Interviewer: The binder covers a patch of strands and loops, dotted with aspartates, on a DUF2490 domain-containing protein from Methylobacterium. It is a nanobody, numbered sequentially along its chain.

The target sequence is MLPLLSALAWAATPAPVSAQASGHDAQLWINTTLFGSVGDVAFFAEVQPRFGNNISQLDQLILRPAVGWKVTKDLTLYQGYAYVEDHGTGPVLVENRSFQEVNWKIGELNGLKTSSRTRLEQRWRSDGKDVAFRARQQFRVAAPLFEGADSVSLVGWSETFIALNDADWGPKAGFDQLRTFAGLEVPIGGKSTVEVGYINRLIKSSGSGLQTDHIVSLNLSIRP

The starting nanobody is QVQLQESGGGLVQAGGSLRLSCAVSGIIFSDHNMYWYRQAPGKQRELVAIIYRSEKTYYADSAKGRFTISRDNTKNTVYLQMDNLKPEDTAVYYCNAYFRGRGYWGQGTQVTVSS

This is the structural model for those sequences.
């Protein structure tokens, strides 16, 4: 109880004006994901611009389609691809990712909906020759704030990224980053939602330091 | 604070050679891609060459076969060797790096190629 509130308070601390020079940055992430299925075949496609340097410039653009299979009502496997443009690097760098993903609706405990997302990524970037492998694990909890089927929910999630090898364009084996989110999920019609909140991102930087990003996150999920 | 300082420019006859240097401080040099740009009078600044942290290189069409970019991570220095220089290579040459999404530039060094 107290540790969770303390973590949220730290994660909510606004970045200083010169956050990039001080090891902190303020960012805005906007994501739109279309989900669908035909029988046991599931799919999603998403577009995510990310704005950094105190929300002053486009930092990344991500396009991510995926196709999957509903193994059970609570377990879906995906194979996907991501096209990533890195704009904060001068001349744009393009990263391509192939990924495998497991989505698991773990269950509900005392009104808390819990889920897991596991993703293994294979990453190629235009400035290097090596393939980088990365695993990521997310746990998500959602709690309805009101009684009723279409309540606004309080959402928390945490996602850990582990690089599995060294690559000549930057990745180094070991801890890569940790993202922690707190916010609200708001129904907007049918199964579609808008999720708004704050992400604290800790990234292993070169040398001994960590970089901290403070992110306003807007996430539109369209589920026809 | 990230600082870049170019040197090695000057006046040279067509067909000659120059070697530009750029000393870099305020970042871990070996972790960063390094860029050379140039700007001729009345023209837009244009990319000339890149050397990535991986040591992979890129050259603009105007530089291929004549210019060579290199780096020395022990001296925190990037170089541009320019051979078979032409009058159209006359420009101010700038060294550039990006740190946390922000570009940093040197003051530039003038290269003048006489016909």
């Amino acid at each position: 109880m107290l540790p969770l509130l303390s973590a949220l308070a730290w994660a909510a601390t606004p970045a200083p004006v010169s956050a990039q020079a001080s090891g902190h940055d303020a960012q805005l992430w906007i994501n739109t994901t279309l989900f669908g299925s035909v029988g046991d075949v599931a799919f999603f496609a998403e577009v995510q611009p990310r704005f950094g340097n105190n929300i002053s410039q486009l930092d990344q653009l991500i396009l991510r389609p995926a196709v999957g299979w509903k193994v059970t009502k609570d377990l879906t496997l995906y194979q996907g691809y991501a096209y990533v443009e890195d704009h904060g690097t001068g001349p744009v760098l393009v990263e391509n990712r192939s990924f495998q993903e497991v989505n698991w609706k773990i269950g509900e405990l005392n009104g808390l909906k819990t889920s897991s997302r596991t993703r293994l990524e294979q990453r190629w970037r235009s400035d290097g020759k090596d393939v980088a492998f990365r695993a990521r694990q997310q746990f998500r909890v959602a709690a309805p704030l009101f009684e009723g089927a279409d309540s606004v929910s309080l959402v928390g999630w945490s996602e850990t990224f582990i690089a599995l090898n060294d690559a000549d364009w930057g990745p180094k084996a070991g801890f890569d980053q940790l993202r922690t989110f707190a916010g609200l999920e708001v129904p907007i019609g049918g199964k579609s939602t808008v999720e708004v909140g704050y992400i604290n991102r800790l990234i292993k930087s070169s040398g001994s330091g960590l970089q901290t990003d403070h992110i306003v996150s807007l996430n539109l999920s369209i589920r026809p | 604070q990230v600082q870049l300082q170019e040197s090695g420019g000057g006046l040279v006859q067509a067909g000659g050679s120059l070697r530009l240097s750029c000393a870099v401080s305020g970042i871990i040099f070996s972790d960063h891609n390094m860029y050379w740009y140039r700007q001729a009078p009345g023209k837009q600044r244009e990319l000339v060459a890149i050397i990535y942290r991986s040591e992979k290189t890129y050259y603009a069409d105007s530089a291929k076969g004549r210019f060579t970019i290199s780096r020395d991570n022990t001296k925190n220095t990037v170089y541009l060797q320019m051979d078979n220089l032409k009058p159209e290579d006359t420009a101010v040459y700038y060294c550039n790096a990006y740190f946390r999404g922000r570009g940093y530039w040197g003051q530039g060094t003038q290269v003048t190629v006489s016909s």

What are we judging by?

Designer: Every structure and every change in binding here is computed, not measured. Each candidate mutates the nanobody and is compared with the parent sequence, the best design so far.

Interviewer: Take G101R, in CDR3. The glycine's backbone hydrogen-bonds to target Q57.

Designer: This is a better predicted binder and becomes the parent sequence. The arginine forms salt bridges with target D25 and D59. Pairing with those acids probably outweighs the like charge of target R201 nearby.

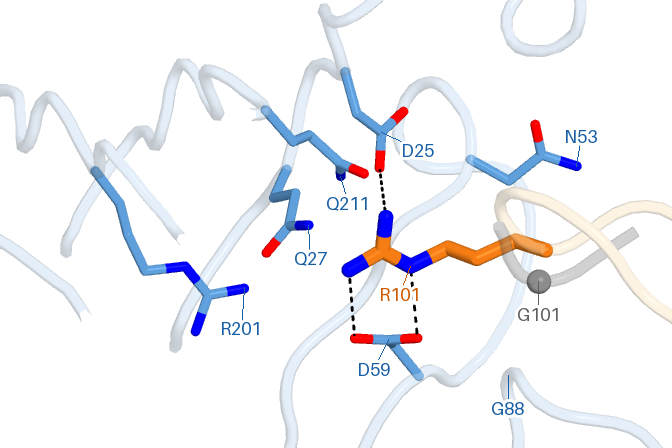
G101R near target D25, D59 and R201, with the old side chain gray, the new one orange and target residues blue. Here and below, any dashes link polar atoms that lie close in one sampled model; only those that persist from model to model count as bonds in the text.

Interviewer: What about I50T + R100I + R101S? I50 packs against target P91, R100 against G23, and R101 holds those salt bridges.

Designer: That gives a far poorer predicted binder, with no reliable placement on the target. Losing the salt bridges is a plausible cause, but the mutations can't be separated.

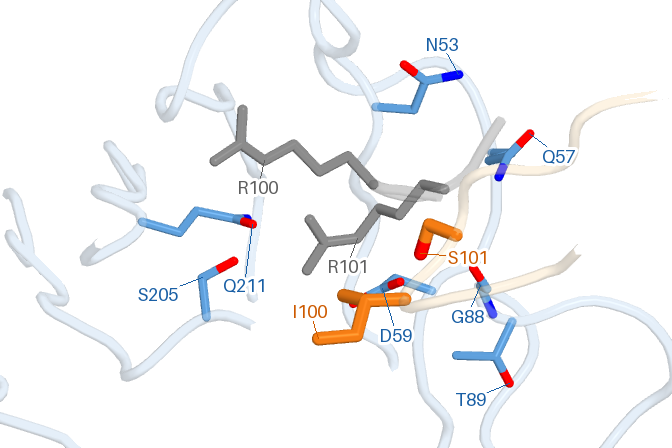
R100I and R101S laid onto the parent's pose, near target Q57, D59 and Q211.

Interviewer: In H32Y + Y58E + R102Q, H32 grazes target S206, Y58 has no steady contact, and R102 hydrogen-bonds to target Q20.

Designer: The result is a better predicted binder, and all three carry forward. The new side chains only brush the target, but the pose shifts: binder D31 gains a salt bridge to target K172, and framework Y37 a hydrogen bond to target T89. The benefit may be indirect, and no single mutation can claim it.

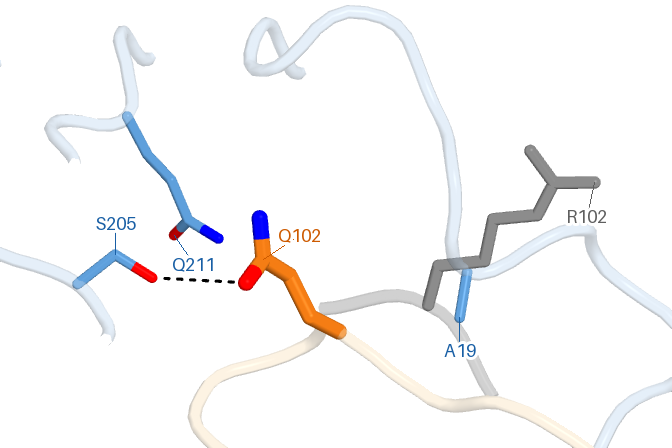
R102Q near target A19, S205 and Q211, with the old binder laid onto the new pose.

Interviewer: And G103K, where the glycine skims target A19 and Q20?

Designer: It is a comparable predicted binder, so the parent sequence stays. The pose moves, but the lysine only grazes target T89, apparently adding little.

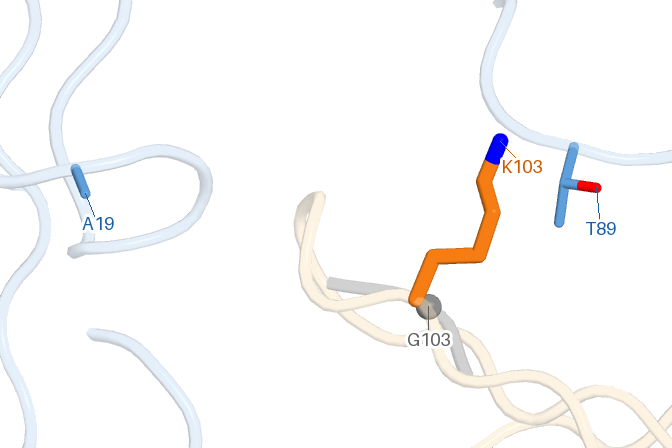
G103K beside target A19 and T89.

Interviewer: Y35D replaces a CDR1 tyrosine resting against target T89.

Designer: Here we get a much poorer predicted binder. The aspartate hardly reaches target P91, and in the shifted pose binder Y37 loses its hydrogen bonds to T89 and G90, while D31 loses its salt bridge. The large ring probably helps seat that target loop.

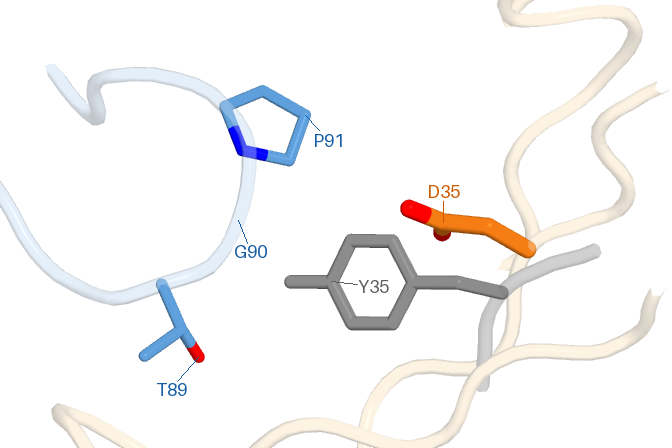
Y35D beside target T89, G90 and P91.

Interviewer: How does E58Q fare? The glutamate just brushes target P91.

Designer: It is neither a better nor a poorer predicted binder. Glutamine makes the same faint contact, suggesting the charge matters little.

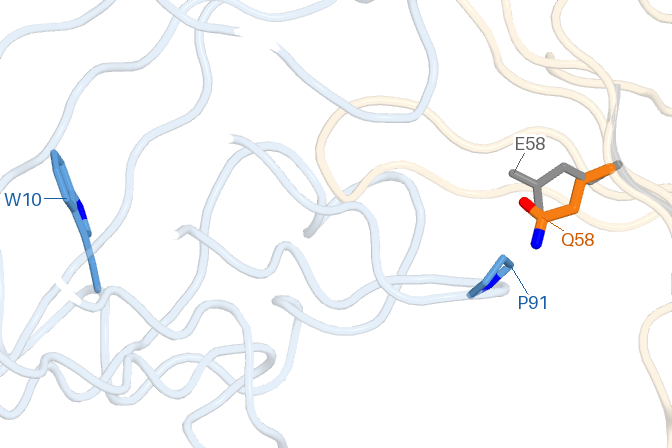
E58Q with target W10 and P91.

Interviewer: Consider E58Y + F99W + Q102R. F99 packs against target G170 and S206, while E58 grazes P91 and Q102 grazes A19 and Q211.

Designer: Together they make a poorer predicted binder. Y58 now rests on target P91, but W99 keeps only S206, R102 makes glancing contacts, and binder Y37 loses its hydrogen bonds as the pose moves. Either the bulkier ring or the reversions could be responsible.

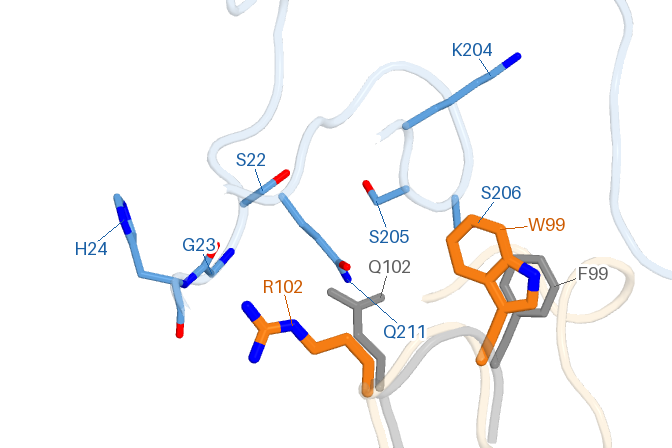
F99W and Q102R near target S22, G23, S206 and Q211.

Interviewer: S54H changes a CDR2 serine that hydrogen-bonds to the backbone of target D127 and packs against D168.

Designer: The candidate is a poorer predicted binder. Histidine keeps both contacts, yet the pose shifts, pulling binder Y35 off target T89 and Y52 off L93. The larger side chain may be hard to accommodate.

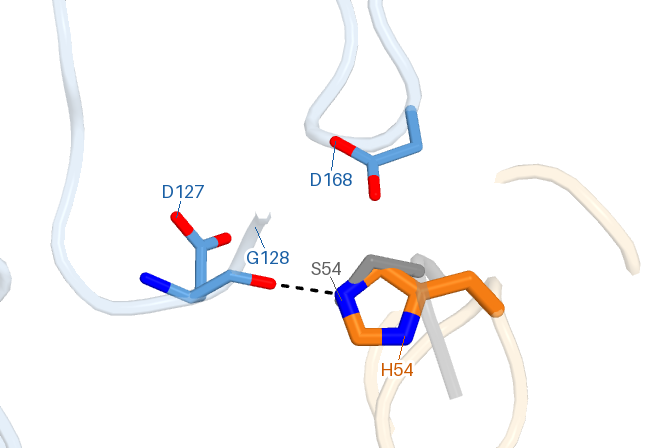
S54H among target D127, G128 and D168.

Interviewer: What of Y59K? That tyrosine has no stable contact with the target.

Designer: It is about as good a predicted binder as the parent sequence, which stays. Lysine makes no stable contact either, which likely explains it.

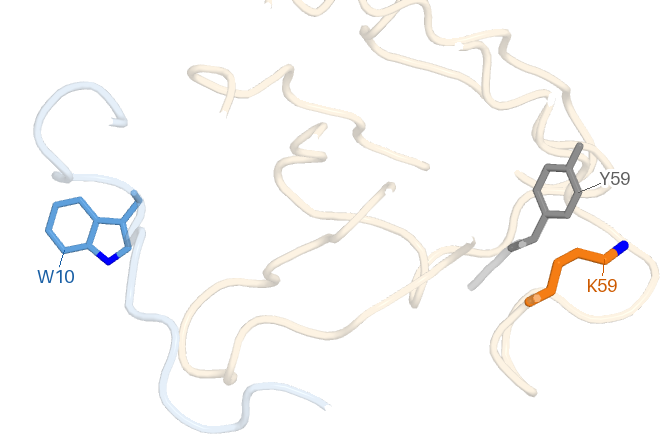
Y59K shown with target W10.

Interviewer: Now E58Y + R101Y + Q102R. E58 and Q102 touch only lightly, while R101 in this parent pairs with target D59 and D213 and hydrogen-bonds to Q211.

Designer: A far poorer predicted binder results. Y101 packs against target D59, Q60 and D86, and R102 takes over the salt bridge to D213. But the pose changes and binder D31 loses K172 and G207 on the target. A neighbouring arginine seems no substitute for R101, though the mutations are confounded.

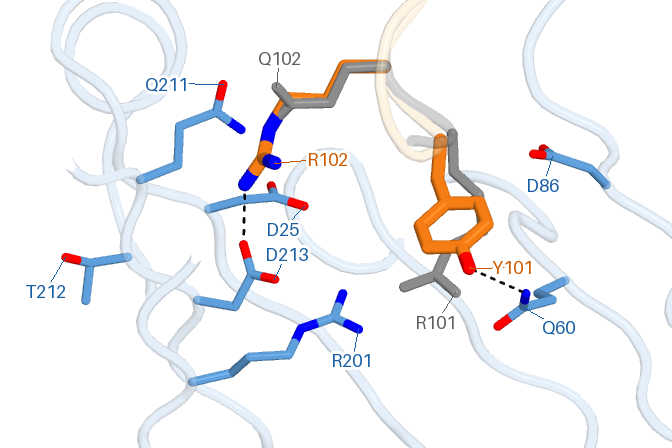
R101Y and Q102R near target Q60, D86 and D213, with the old binder laid onto the new pose.

Interviewer: Y35H puts a different ring where tyrosine meets target T89.

Designer: That is a poorer predicted binder. Histidine only skims the target's T89 to P91 loop, and binder Y37 again loses its hydrogen bonds. A smaller, polar ring apparently can't fill the tyrosine's place.

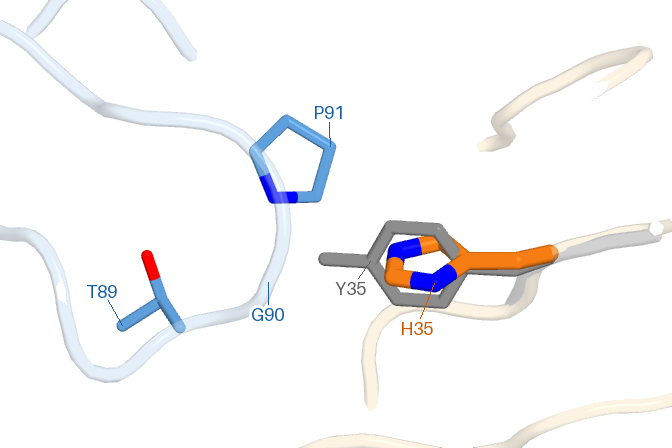
Y35H beside target T89, G90 and P91.

Interviewer: And R53N? The arginine hydrogen-bonds to the backbone of target D168 and lies against W169 and G170.

Designer: Asparagine makes it a poorer predicted binder. It scarcely touches those residues, probably being too short and polar to pack there.

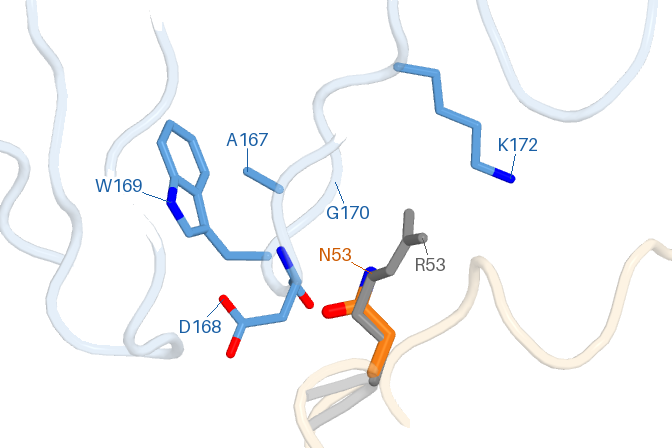
R53N near target D168, W169 and G170.

Interviewer: R101N alters only the arginine paired with target D59 and D213.

Designer: This candidate is a poorer predicted binder. The neutral asparagine makes only faint contacts and no salt bridges. As a lone mutation, it supports the idea that this acidic spot favors a long, positive side chain.

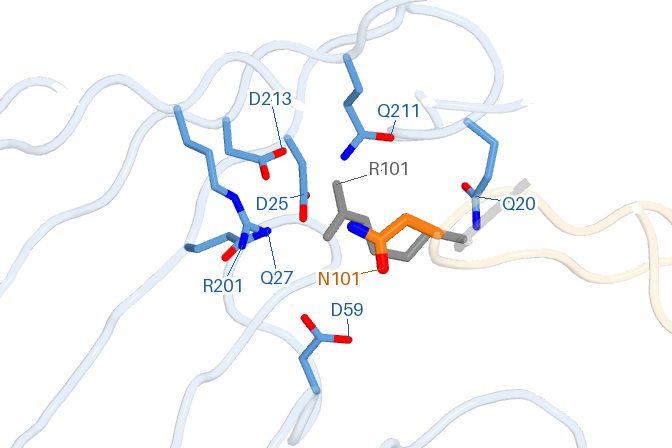
R101N near target D25, D59, Q211 and D213.

Interviewer: R53L returns to the arginine on target D168, W169 and G170.

Designer: It is an equally good predicted binder, more or less, and the parent sequence is kept. Leucine gives up the hydrogen bond but still packs against W169 and G170. Set beside asparagine, this suggests that arginine's hydrocarbon stem matters more than its charge.

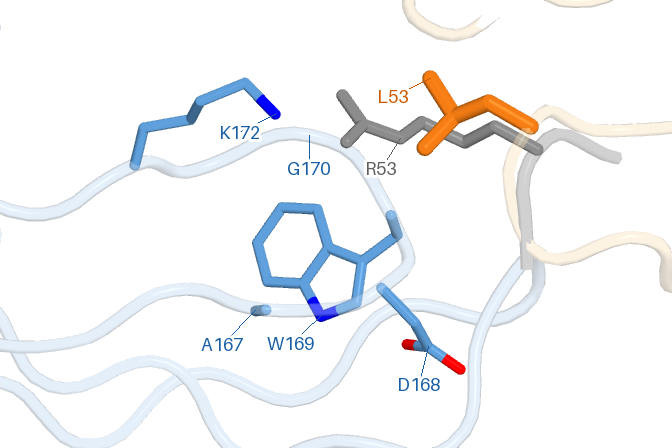
R53L near target D168, W169 and G170.

Interviewer: How about D31Y + Y52I + S54Y? D31 bonds to target K172, S206 and G207, Y52 packs against L93 and D127, and S54 contacts D127 and D168.

Designer: The combination is a much poorer predicted binder, without a dependable pose. Disturbing CDR1 and CDR2 contacts together may remove too much support, but I can't apportion the blame.

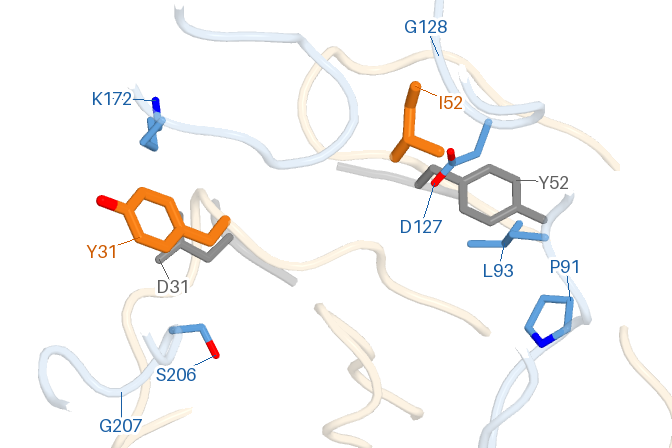
D31Y and Y52I near target L93, D127, K172 and S206.

Interviewer: Y35L + S54K + E58I changes the tyrosine on target T89, the serine at D127 and D168, and the glutamate near P91.

Designer: It comes out a far poorer predicted binder. L35 packs against target P91 instead, K54 lacks the hydrogen bond to D127, and I58 has no steady contact. Binder Y37 loses its hydrogen bonds too. This fits the single mutations at 35 and 54, without isolating either.

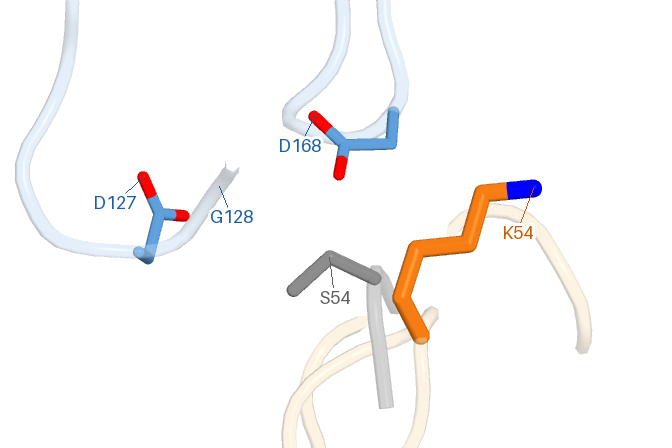
S54K among target D127, G128 and D168.

Interviewer: Then D31L + Y32T + Q102H. D31 holds target K172, S206 and G207, whereas Y32 grazes S206 and Q102 grazes A19 and Q211.

Designer: This is a much poorer predicted binder. L31 merely brushes target S206, T32 loses touch, H102 skims S18, and the pose shifts. Losing the aspartate's polar bonds is a likely contributor, though it never changes alone.

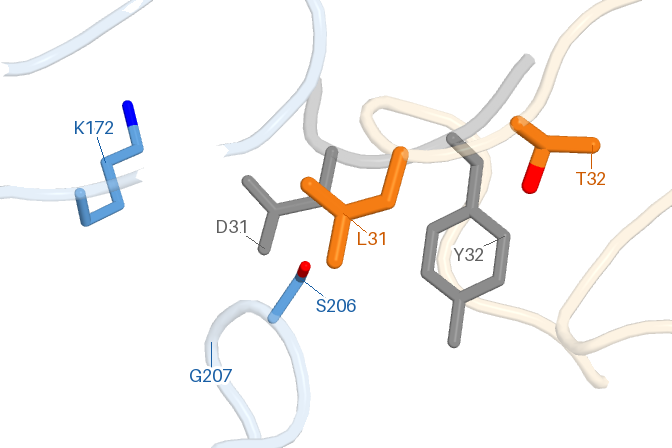
D31L and Y32T near target K172, S206 and G207.

Interviewer: Which design is best overall?

Designer: The one carrying H32Y + Y58E + G101R + R102Q. It is a far better predicted binder than the start, with a confidently modelled interface.

Its sequence is QVQLQESGGGLVQAGGSLRLSCAVSGIIFSDYNMYWYRQAPGKQRELVAIIYRSEKTEYADSAKGRFTISRDNTKNTVYLQMDNLKPEDTAVYYCNAYFRRQGYWGQGTQVTVSS

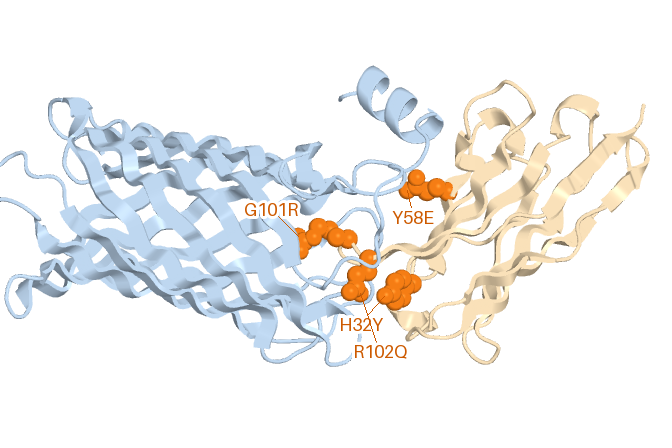
The final complex, with the target pale blue, the binder pale orange and side chains that differ from the start as orange spheres.

Interviewer: So what does this target want from a binder?

Designer: The predictions favor arginine at binder position 101, reaching target D59 and D213, and tyrosine at 35, seating the target's T89 loop alongside Y37. Position 53 suits a side chain with enough hydrocarbon to pack against target W169 and G170, and 54 suits a small serine by target D127. D31 facing target K172, along with aromatic Y52 and F99, looks worth keeping, though that evidence comes from combined mutations.

Binder positions 58, 59 and 103 tolerate the single changes tried. The predictions argue against smaller residues at 35, asparagine at 53, bulk at 54 and removing the positive charge at 101.